# Side-chain swaps in a minibinder against a pyridoxamine 5'-phosphate oxidase family protein

The target is a pyridoxamine 5'-phosphate oxidase family protein from Phyllobacteriaceae.

Target sequence: MANLATVNRDSGPRNAPVWFIWEEGTLWLLGSSDGSAVKHLERDPRCAVEIVHFDNDAGILLHLGLRGSATIEPMSSDRFKRLLHKYLGPQESWNQWFIDNVAQIDHPDGRMIRL

Starting binder sequence: MSEELRELLEKYNNFHLMTAVGLYDQAAQDGLEGLPTNEEVARLVREAFDRARRRGESASDAGQYVLYVLTVRVEEARR

Folding the sequences together gives this model.
């Protein structure tokens, strides 16, 4: 997951882990219209992101730090499905309840955070 | 999925929570060991939403927290 730092209403910091996907040089983070991250970014788009990849068996410790200004976009159905593929696995293995209640319905309160 | 979890999903009707429970349910169907029980997940959900209510935080923030916890637990179980 990605650790997203945003600026609170009182100019204080807020940090929370979020789902992310990296596509063609753009970092996309999962948010919602009533969520704190989106509310903060709509007021002040400045943010920082840290992504850590650790695999002790392979001797891997990698991290990526980003700073910038985020934009908020409506939920993309295709990108959300790619996020689900990343975190749940391939679509052909998804159980029927998940397909019916999550993957194949609109999420009008969903947002993509673009960095 | 237990009846208690199903009732909690209907009560809160939140896409983060639905996604989180879907992730957990899929991992359980895949036979991953070391996952929380349905009872433990139900407790996590109730605690997350009760805390959000007391603090004036959104239902989405509560659902996001459950999603974070279950994502970590599933990733740990896959190792």
């Amino acid at each position: 997951m990605a650790n997203l730092a945003t600026v609170n209403r009182d100019s204080g910091p807020r940090n929370a882990p979020v789902w992310f996907i990296w596509e063609e040089g753009t970092l996309w983070l999962l948010g919602s219209s009533d969520g704190s991250a989106v509310k903060h970014l709509e007021r002040d788009p400045r943010c920082a992101v840290e992504i850590v990849h650790f695999d002790n068996d392979a001797g891997i410790l990698l991290h990526l730090g980003l700073r910038g200004s985020a934009t908020i976009e409506p939920m993309s159905s295709d990108r959300f499905k790619r996020l689900l593929h990343k975190y749940l696995g391939p679509q052909e293995s998804w159980n029927q309840w998940f397909i019916d209640n999550v993957a194949q319905i609109d999420h009008p309160d969903g947002r993509m955070i673009r960095l | 999925m237990s009846e208690e979890l199903r009732e909690l999903l209907e009560k809160y009707n939140n896409f983060h929570l639905m996604t989180a429970v879907g992730l957990y349910d899929q991992a359980a169907q895949d036979g991953l060991e070391g996952l929380p029980t349905n009872e433990e997940v139900a407790r996590l959900v109730r605690e997350a939403f009760d805390r959000a209510r007391r603090r004036g935080e959104s239902a989405s923030d509560a659902g996001q927290y459950v999603l974070y916890v279950l994502t970590v637990r599933v990733e740990e179980a896959r190792r």

None of these binders has been made or tested; all structures and effects on binding are computed predictions.

Variant 1. Swapping the binder's methionine 1 to isoleucine and glutamine 26 to histidine brings a predicted loss in complex formation relative to the starting design, our baseline. Ile1 still rests against target Trp97. On helix 2, His26 gives up glutamine's hydrogen bonds to target Asn95 and engages Leu88 and Ser93, while binder Met18 loses contact with target Trp97. The Asn95 bonds may matter, but neither swap can be blamed alone. Neither is kept.

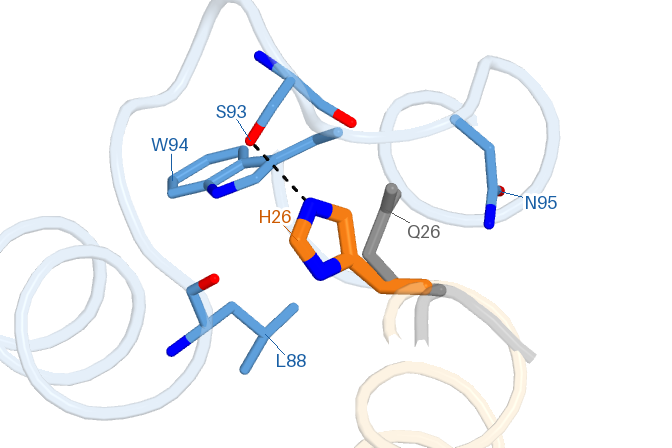
Binder glutamine 26 (gray) to histidine (orange), with target Leu88, Ser93, Trp94 and Asn95 in blue. Throughout, dashed lines are the polar contacts of just the one model drawn; some don't hold up in repeat predictions, and the text doesn't count them.

Variant 2. Changing glutamine 64 to tyrosine and threonine 71 to tryptophan greatly weakens predicted binding. Both sit on helix 4, where Gln64 hydrogen-bonds to the backbone of target Pro17, and Thr71 bonds to target Trp19 while touching Met1 and Tyr87. The variant cannot be placed reliably on the target. One or both large rings may crowd this surface, and the baseline stands.

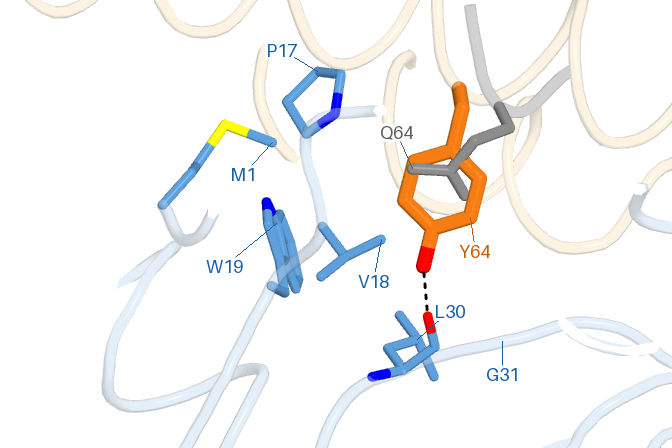
Glutamine 64 to tyrosine, near target Pro17, Val18, Trp19 and Leu30.

Variant 3. Aspartate 61 to asparagine leaves the design an equally good binder in the prediction. Either side chain reaches from helix 4 to hydrogen-bond with the backbone and side chain of target Ser36, so the negative charge seems dispensable. A swap that only ties the baseline is not carried forward, and Asp61 stays.

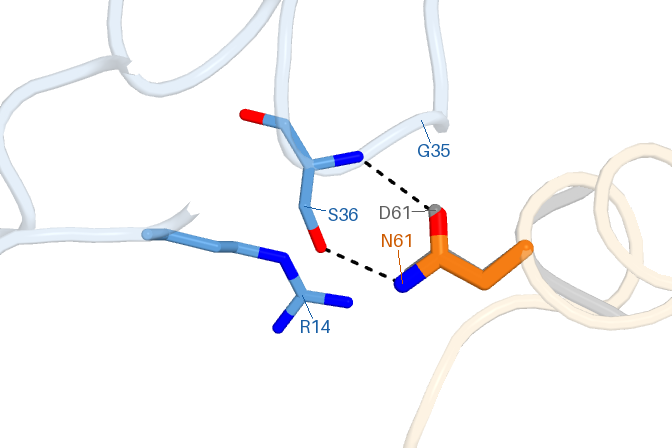
Aspartate 61 to asparagine, with target Arg14, Gly35 and Ser36.

Variant 4. Tyrosine 68 to histidine makes no real difference to computed complex formation. The smaller ring lies against target Met1 and Pro17, as tyrosine does. This helix 4 position apparently needs neither tyrosine's hydroxyl nor its full size.

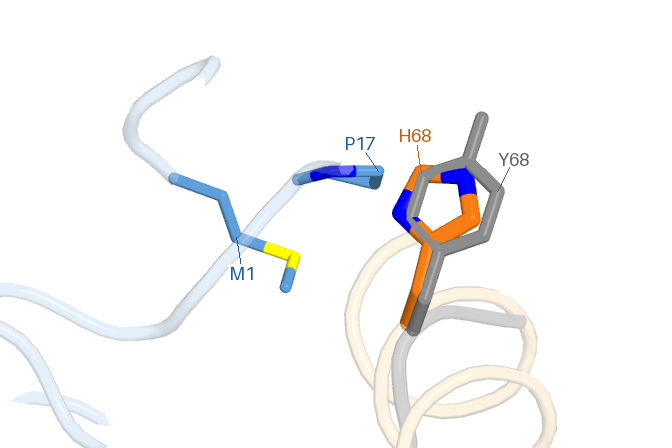
Tyrosine 68 to histidine, beside target Met1 and Pro17.

Variant 5. Aspartate 61 to leucine sharply weakens modelled binding and is dropped. No dependable complex emerges, so we must reason from the old contacts. Leucine resembles aspartate and asparagine in shape, but its side chain cannot hydrogen-bond to target Ser36. Read alongside variant 3, this suggests that polarity is what counts here.

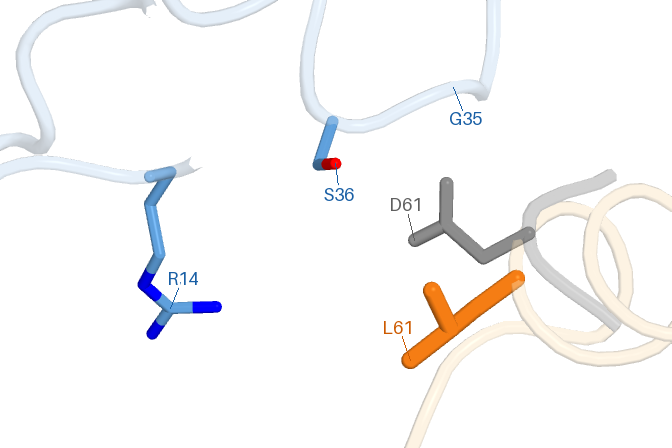
Aspartate 61 to leucine, with target Arg14, Gly35 and Ser36.

Variant 6. With serine 58 changed to phenylalanine, the design is expected to bind about as well as the baseline. In the loop before helix 4, serine touches target Asp34 and hydrogen-bonds to its backbone. Phenylalanine instead leans against target Ser36 and Lys39, and that packing may offset the lost bond.

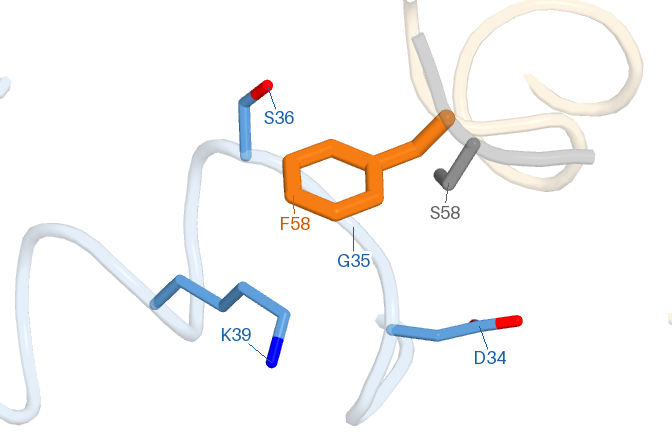
Serine 58 to phenylalanine, near target Asp34, Ser36 and Lys39.

Variant 7. Arginine 78 to glycine has little consequence for predicted complex formation. Arginine, at the end of helix 4, hydrogen-bonds to the backbone of target Tyr87, whereas glycine makes no lasting contact. The bond probably contributes little, perhaps because holding a long, flexible side chain still has its own cost.

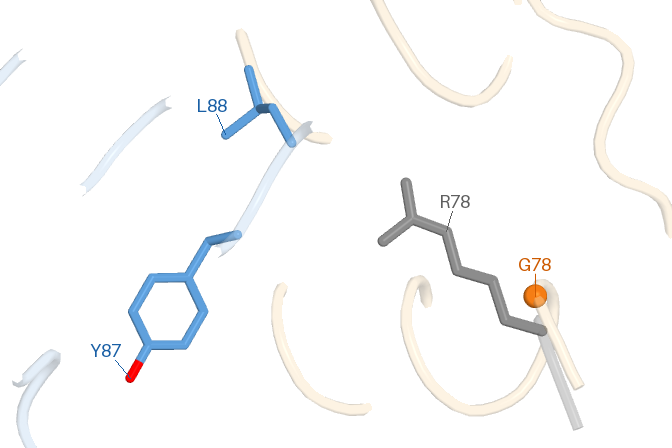
Arginine 78 to glycine, with target Tyr87 and Leu88.

Variant 8. Leucine 67 to isoleucine leaves computed binding essentially unchanged. Both residues press from helix 4 against target Trp19. They have the same volume and are similarly hydrophobic, so the tryptophan ring seems indifferent to where the side chain branches.

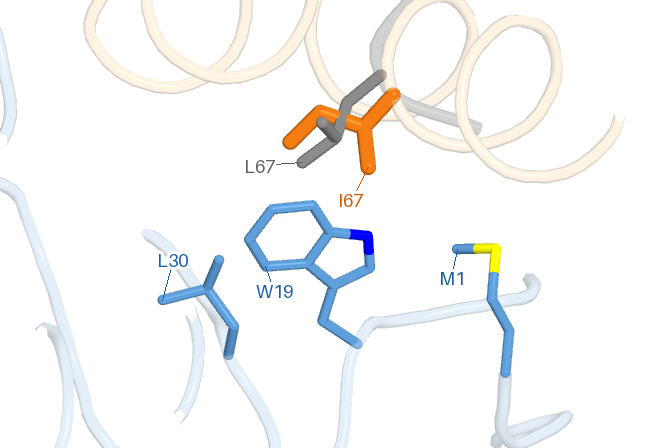
Leucine 67 to isoleucine, among target Met1, Trp19 and Leu30.

Variant 9. Leucine 67 to phenylalanine gives a far weaker predicted binder. Where leucine and isoleucine both settle against target Trp19, this variant finds no convincing bound arrangement. Hydrophobicity alone is apparently not enough, and a larger, rigid ring probably does not fit. Leu67 stays.

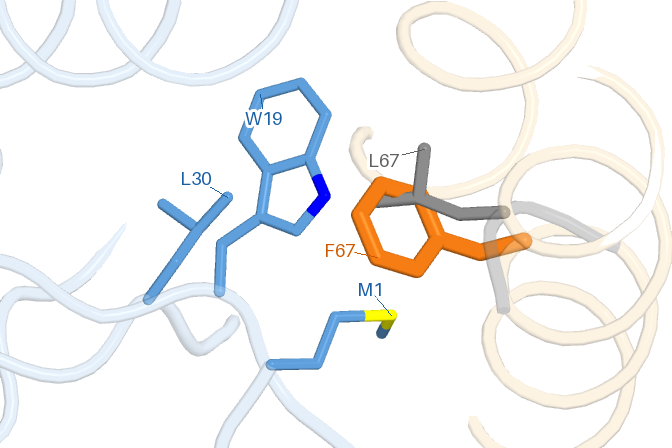
Leucine 67 to phenylalanine, among target Met1, Trp19 and Leu30.

Variant 10. For tyrosine 68 to leucine, the predicted consequence for complex formation is a loss. Leucine still touches target Met1 and Pro17, so the contacts do not explain the result. Since histidine is tolerated, a flat ring may suit this surface better, as aromatic rings often do against proline. The baseline keeps Tyr68.

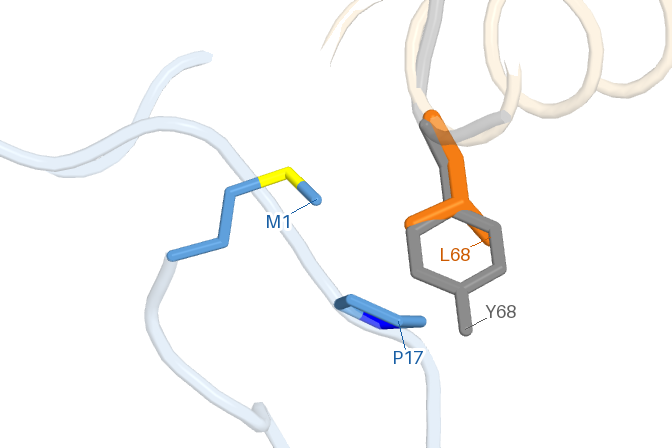
Tyrosine 68 to leucine, beside target Met1 and Pro17.

Variant 11. Phenylalanine 15 to glycine severely weakens predicted binding and is discarded. From helix 2, Phe15 nestles among target Leu30, Met75, His107 and Gly110, and without it the binder's placement becomes uncertain. Glycine presumably leaves that pocket empty, and its flexibility may also loosen the helix.

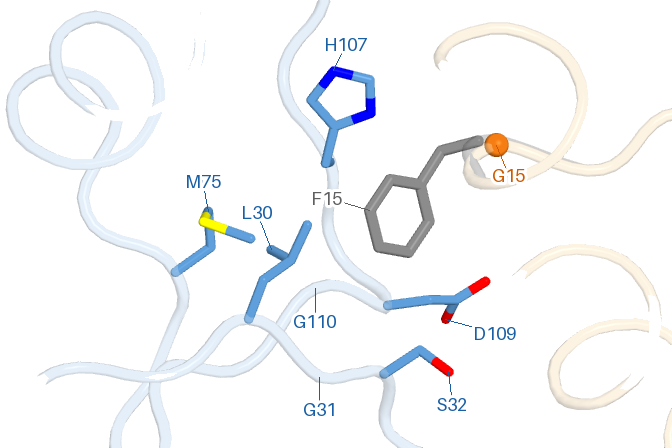
Phenylalanine 15 to glycine, with target Leu30, Met75, His107 and Gly110.

Variant 12. Glutamine 26 to asparagine makes the design a stronger binder in the prediction, and it becomes the baseline. The shorter amide keeps the hydrogen bonds to the backbone of target Ser93 and Asn95 and the contact with Trp94. It gives up the bond to the Asn95 side chain but adds packing against target Leu88. A shorter reach plausibly fits this target loop more snugly.

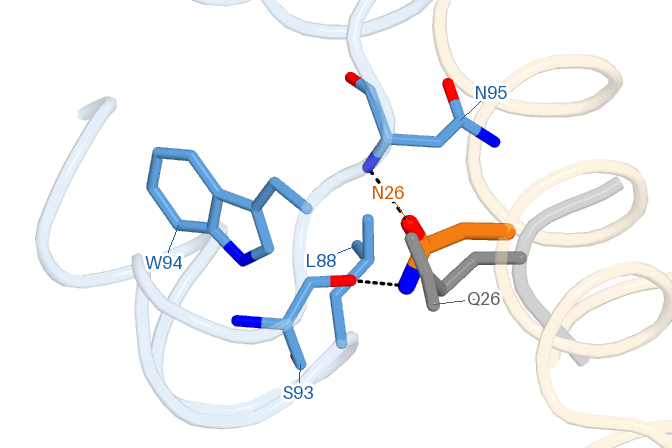
Glutamine 26 to asparagine, with target Leu88, Ser93, Trp94 and Asn95.

Variant 13. Serine 60 to alanine means a loss for modelled complex formation. On helix 4, serine hydrogen-bonds to target Ser32 and Asp34, while alanine only touches Asp34. Binder Asn26 gains a bond to target Asn95, but that apparently cannot make up for leaving a polar patch without its partner. The swap is set aside.

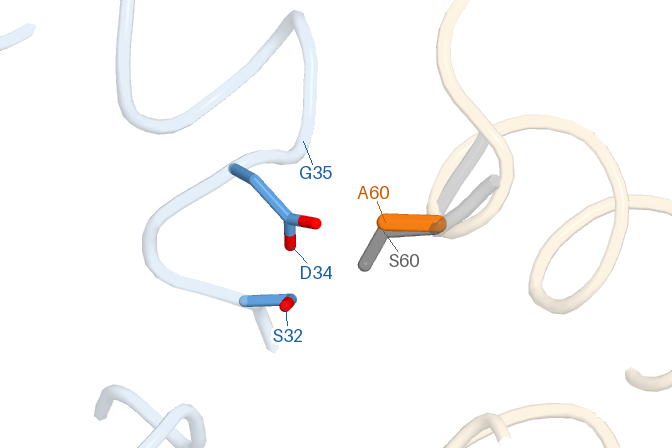
Serine 60 to alanine, near target Ser32, Asp34 and Gly35.

Variant 14. Phenylalanine 15 to asparagine drastically weakens computed binding. In the current baseline the ring touches target Phe80 as well as its earlier partners; with asparagine, no trustworthy complex is predicted. A small polar side chain, like glycine, probably cannot replace a broad hydrophobic ring in this pocket. Phe15 remains.

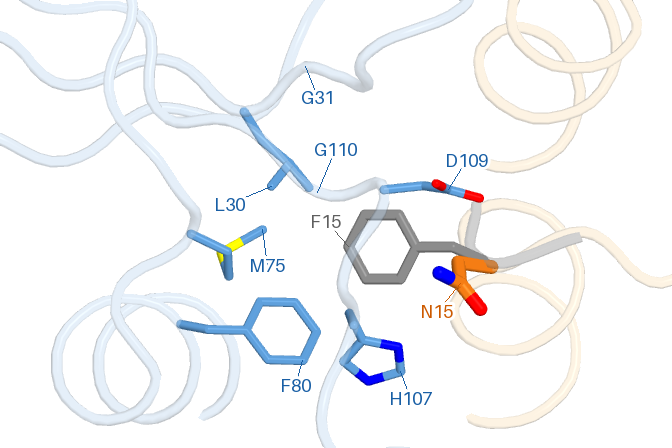
Phenylalanine 15 to asparagine, overlaid on the baseline's pose, with target Leu30, Met75, Phe80 and His107.

Variant 15. Glutamine 29 to threonine leaves a binder predicted to match the baseline. Threonine retains a hydrogen bond from helix 2 to target Asn95 but loses glutamine's packing against that residue. The packing therefore seems to add little.

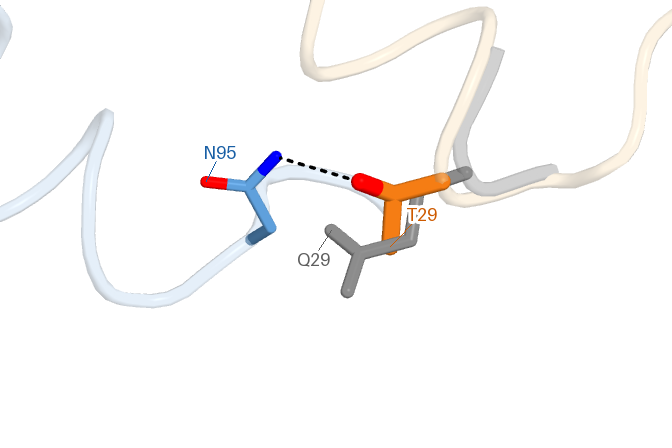
Glutamine 29 to threonine, beside target Asn95.

Variant 16. Changing the binder's threonine 19 to valine brings a predicted gain in complex formation and is carried forward. Valine has nearly the same shape, with a methyl in place of the hydroxyl. It keeps the contact from helix 2 to target Trp19 and adds Phe80, so a fully nonpolar side chain likely suits these aromatic neighbours better. Elsewhere, binder Met18 picks up target Val102, and binder Asn26 loses its bond to the backbone of target Ser93.

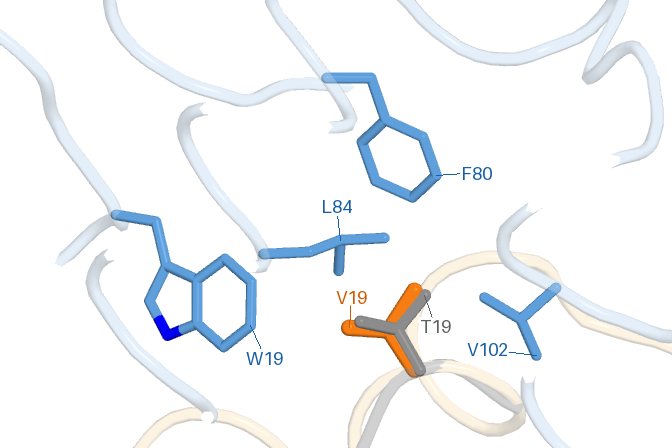
Binder threonine 19 to valine, with target Trp19, Phe80, Leu84 and Val102.

Variant 17. Together, aspartate 30 to asparagine and serine 60 to glycine strengthen predicted binding, and both enter the baseline. On helix 2, Asp30 has no persistent target partner, whereas Asn30 hydrogen-bonds to the backbone of target Ser93. Gly60 loses serine's contacts but bonds to target Asp34 through its own backbone. Binder His16 now bonds to target Ser32, and binder Asn26 regains its Ser93 bond. Glycine may allow a close approach that alanine's methyl prevents, but the credit cannot be divided between the swaps.

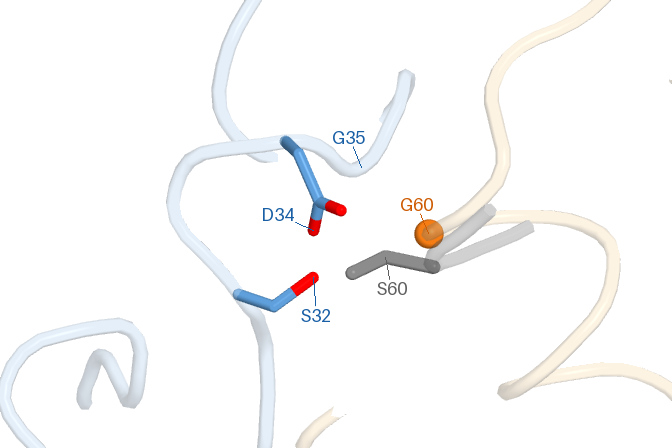
Serine 60 to glycine, near target Ser32, Asp34 and Gly35.

Variant 18. Leucine 9 to valine with asparagine 26 to aspartate leaves a weaker predicted binder. On helix 1, the shorter Val9 no longer reaches target Trp97. Asp26 keeps the bond to the backbone of target Asn95 but loses the one to Ser93, perhaps because aspartate cannot donate a hydrogen bond to a carbonyl. Binder Met18 also loses target Trp97 and Asn101, although binder Asn13 and Phe15 gain contacts with target His107 and Ile105, respectively. Either swap could be responsible, and both are dropped.

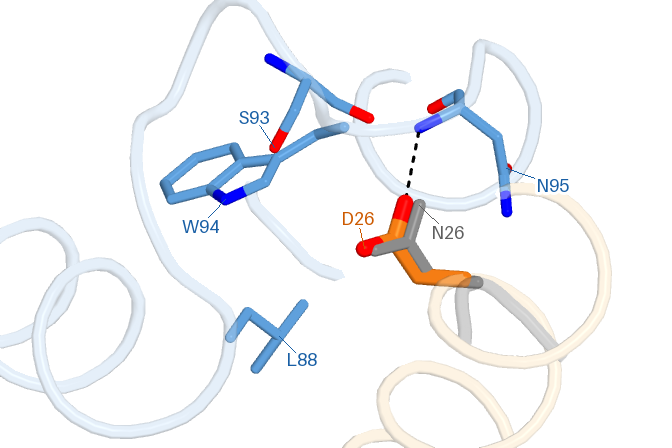
Asparagine 26 to aspartate, with target Leu88, Ser93, Trp94 and Asn95.

Variant 19. Asparagine 30 to leucine makes no appreciable difference to modelled complex formation, so Asn30 stays. Leucine rests against target Ser93 instead of bonding to its backbone, and binder Arg78 gains contact with target Leu88. The Asn30 hydrogen bond thus looks replaceable. The gain in variant 17 may owe more to Gly60 or to removing aspartate's charge.

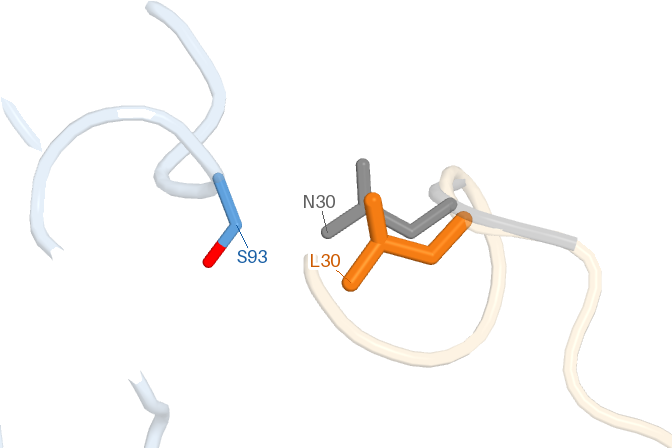
Binder asparagine 30 to leucine, beside target Ser93.

The best design overall is variant 17, which is predicted to bind far better than the start and has a confidently modelled interface. It carries threonine 19 to valine, glutamine 26 to asparagine, aspartate 30 to asparagine and serine 60 to glycine.

Final binder sequence: MSEELRELLEKYNNFHLMVAVGLYDNAAQNGLEGLPTNEEVARLVREAFDRARRRGESAGDAGQYVLYVLTVRVEEARR

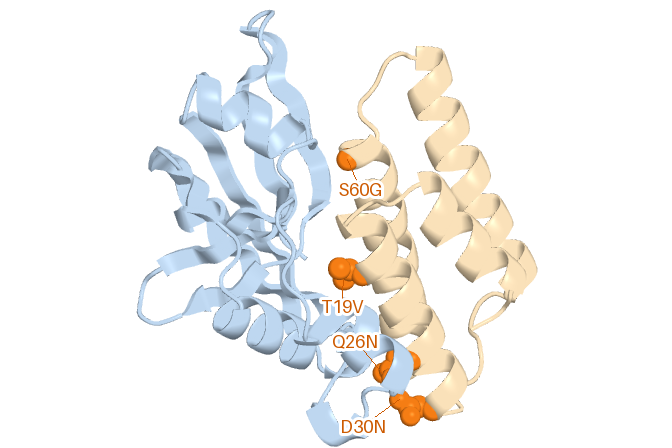
The final complex, with the target pale blue, the binder pale orange and the side chains that differ from the start as orange spheres.

Against this target, the predictions favor a closely fitted hydrophobic centre on binder helices 2 and 4. That means phenylalanine at 15 for the pocket around target Leu30, Met75 and Phe80, valine at 19 against target Trp19 and Phe80, and leucine or isoleucine at 67 against the same tryptophan. Position 68 does best with a ring, either tyrosine or histidine, over target Met1 and Pro17.

Around that centre, they favor compact residues that hydrogen-bond to the target: asparagine at 26 for the backbone of target Ser93 and Asn95, and aspartate or asparagine at 61 for target Ser36. Glycine at 60 is favored in combination with an uncharged residue at 30. Binder positions 29, 58 and 78 tolerate the swaps tried.

The predictions argue most strongly against removing the ring at 15, putting phenylalanine at 67 or leucine at 61, and placing large aromatics at 64 and 71 together. They also disfavor alanine at 60 and leucine at 68. Histidine and aspartate at 26 deserve caution, though each appears only alongside another swap.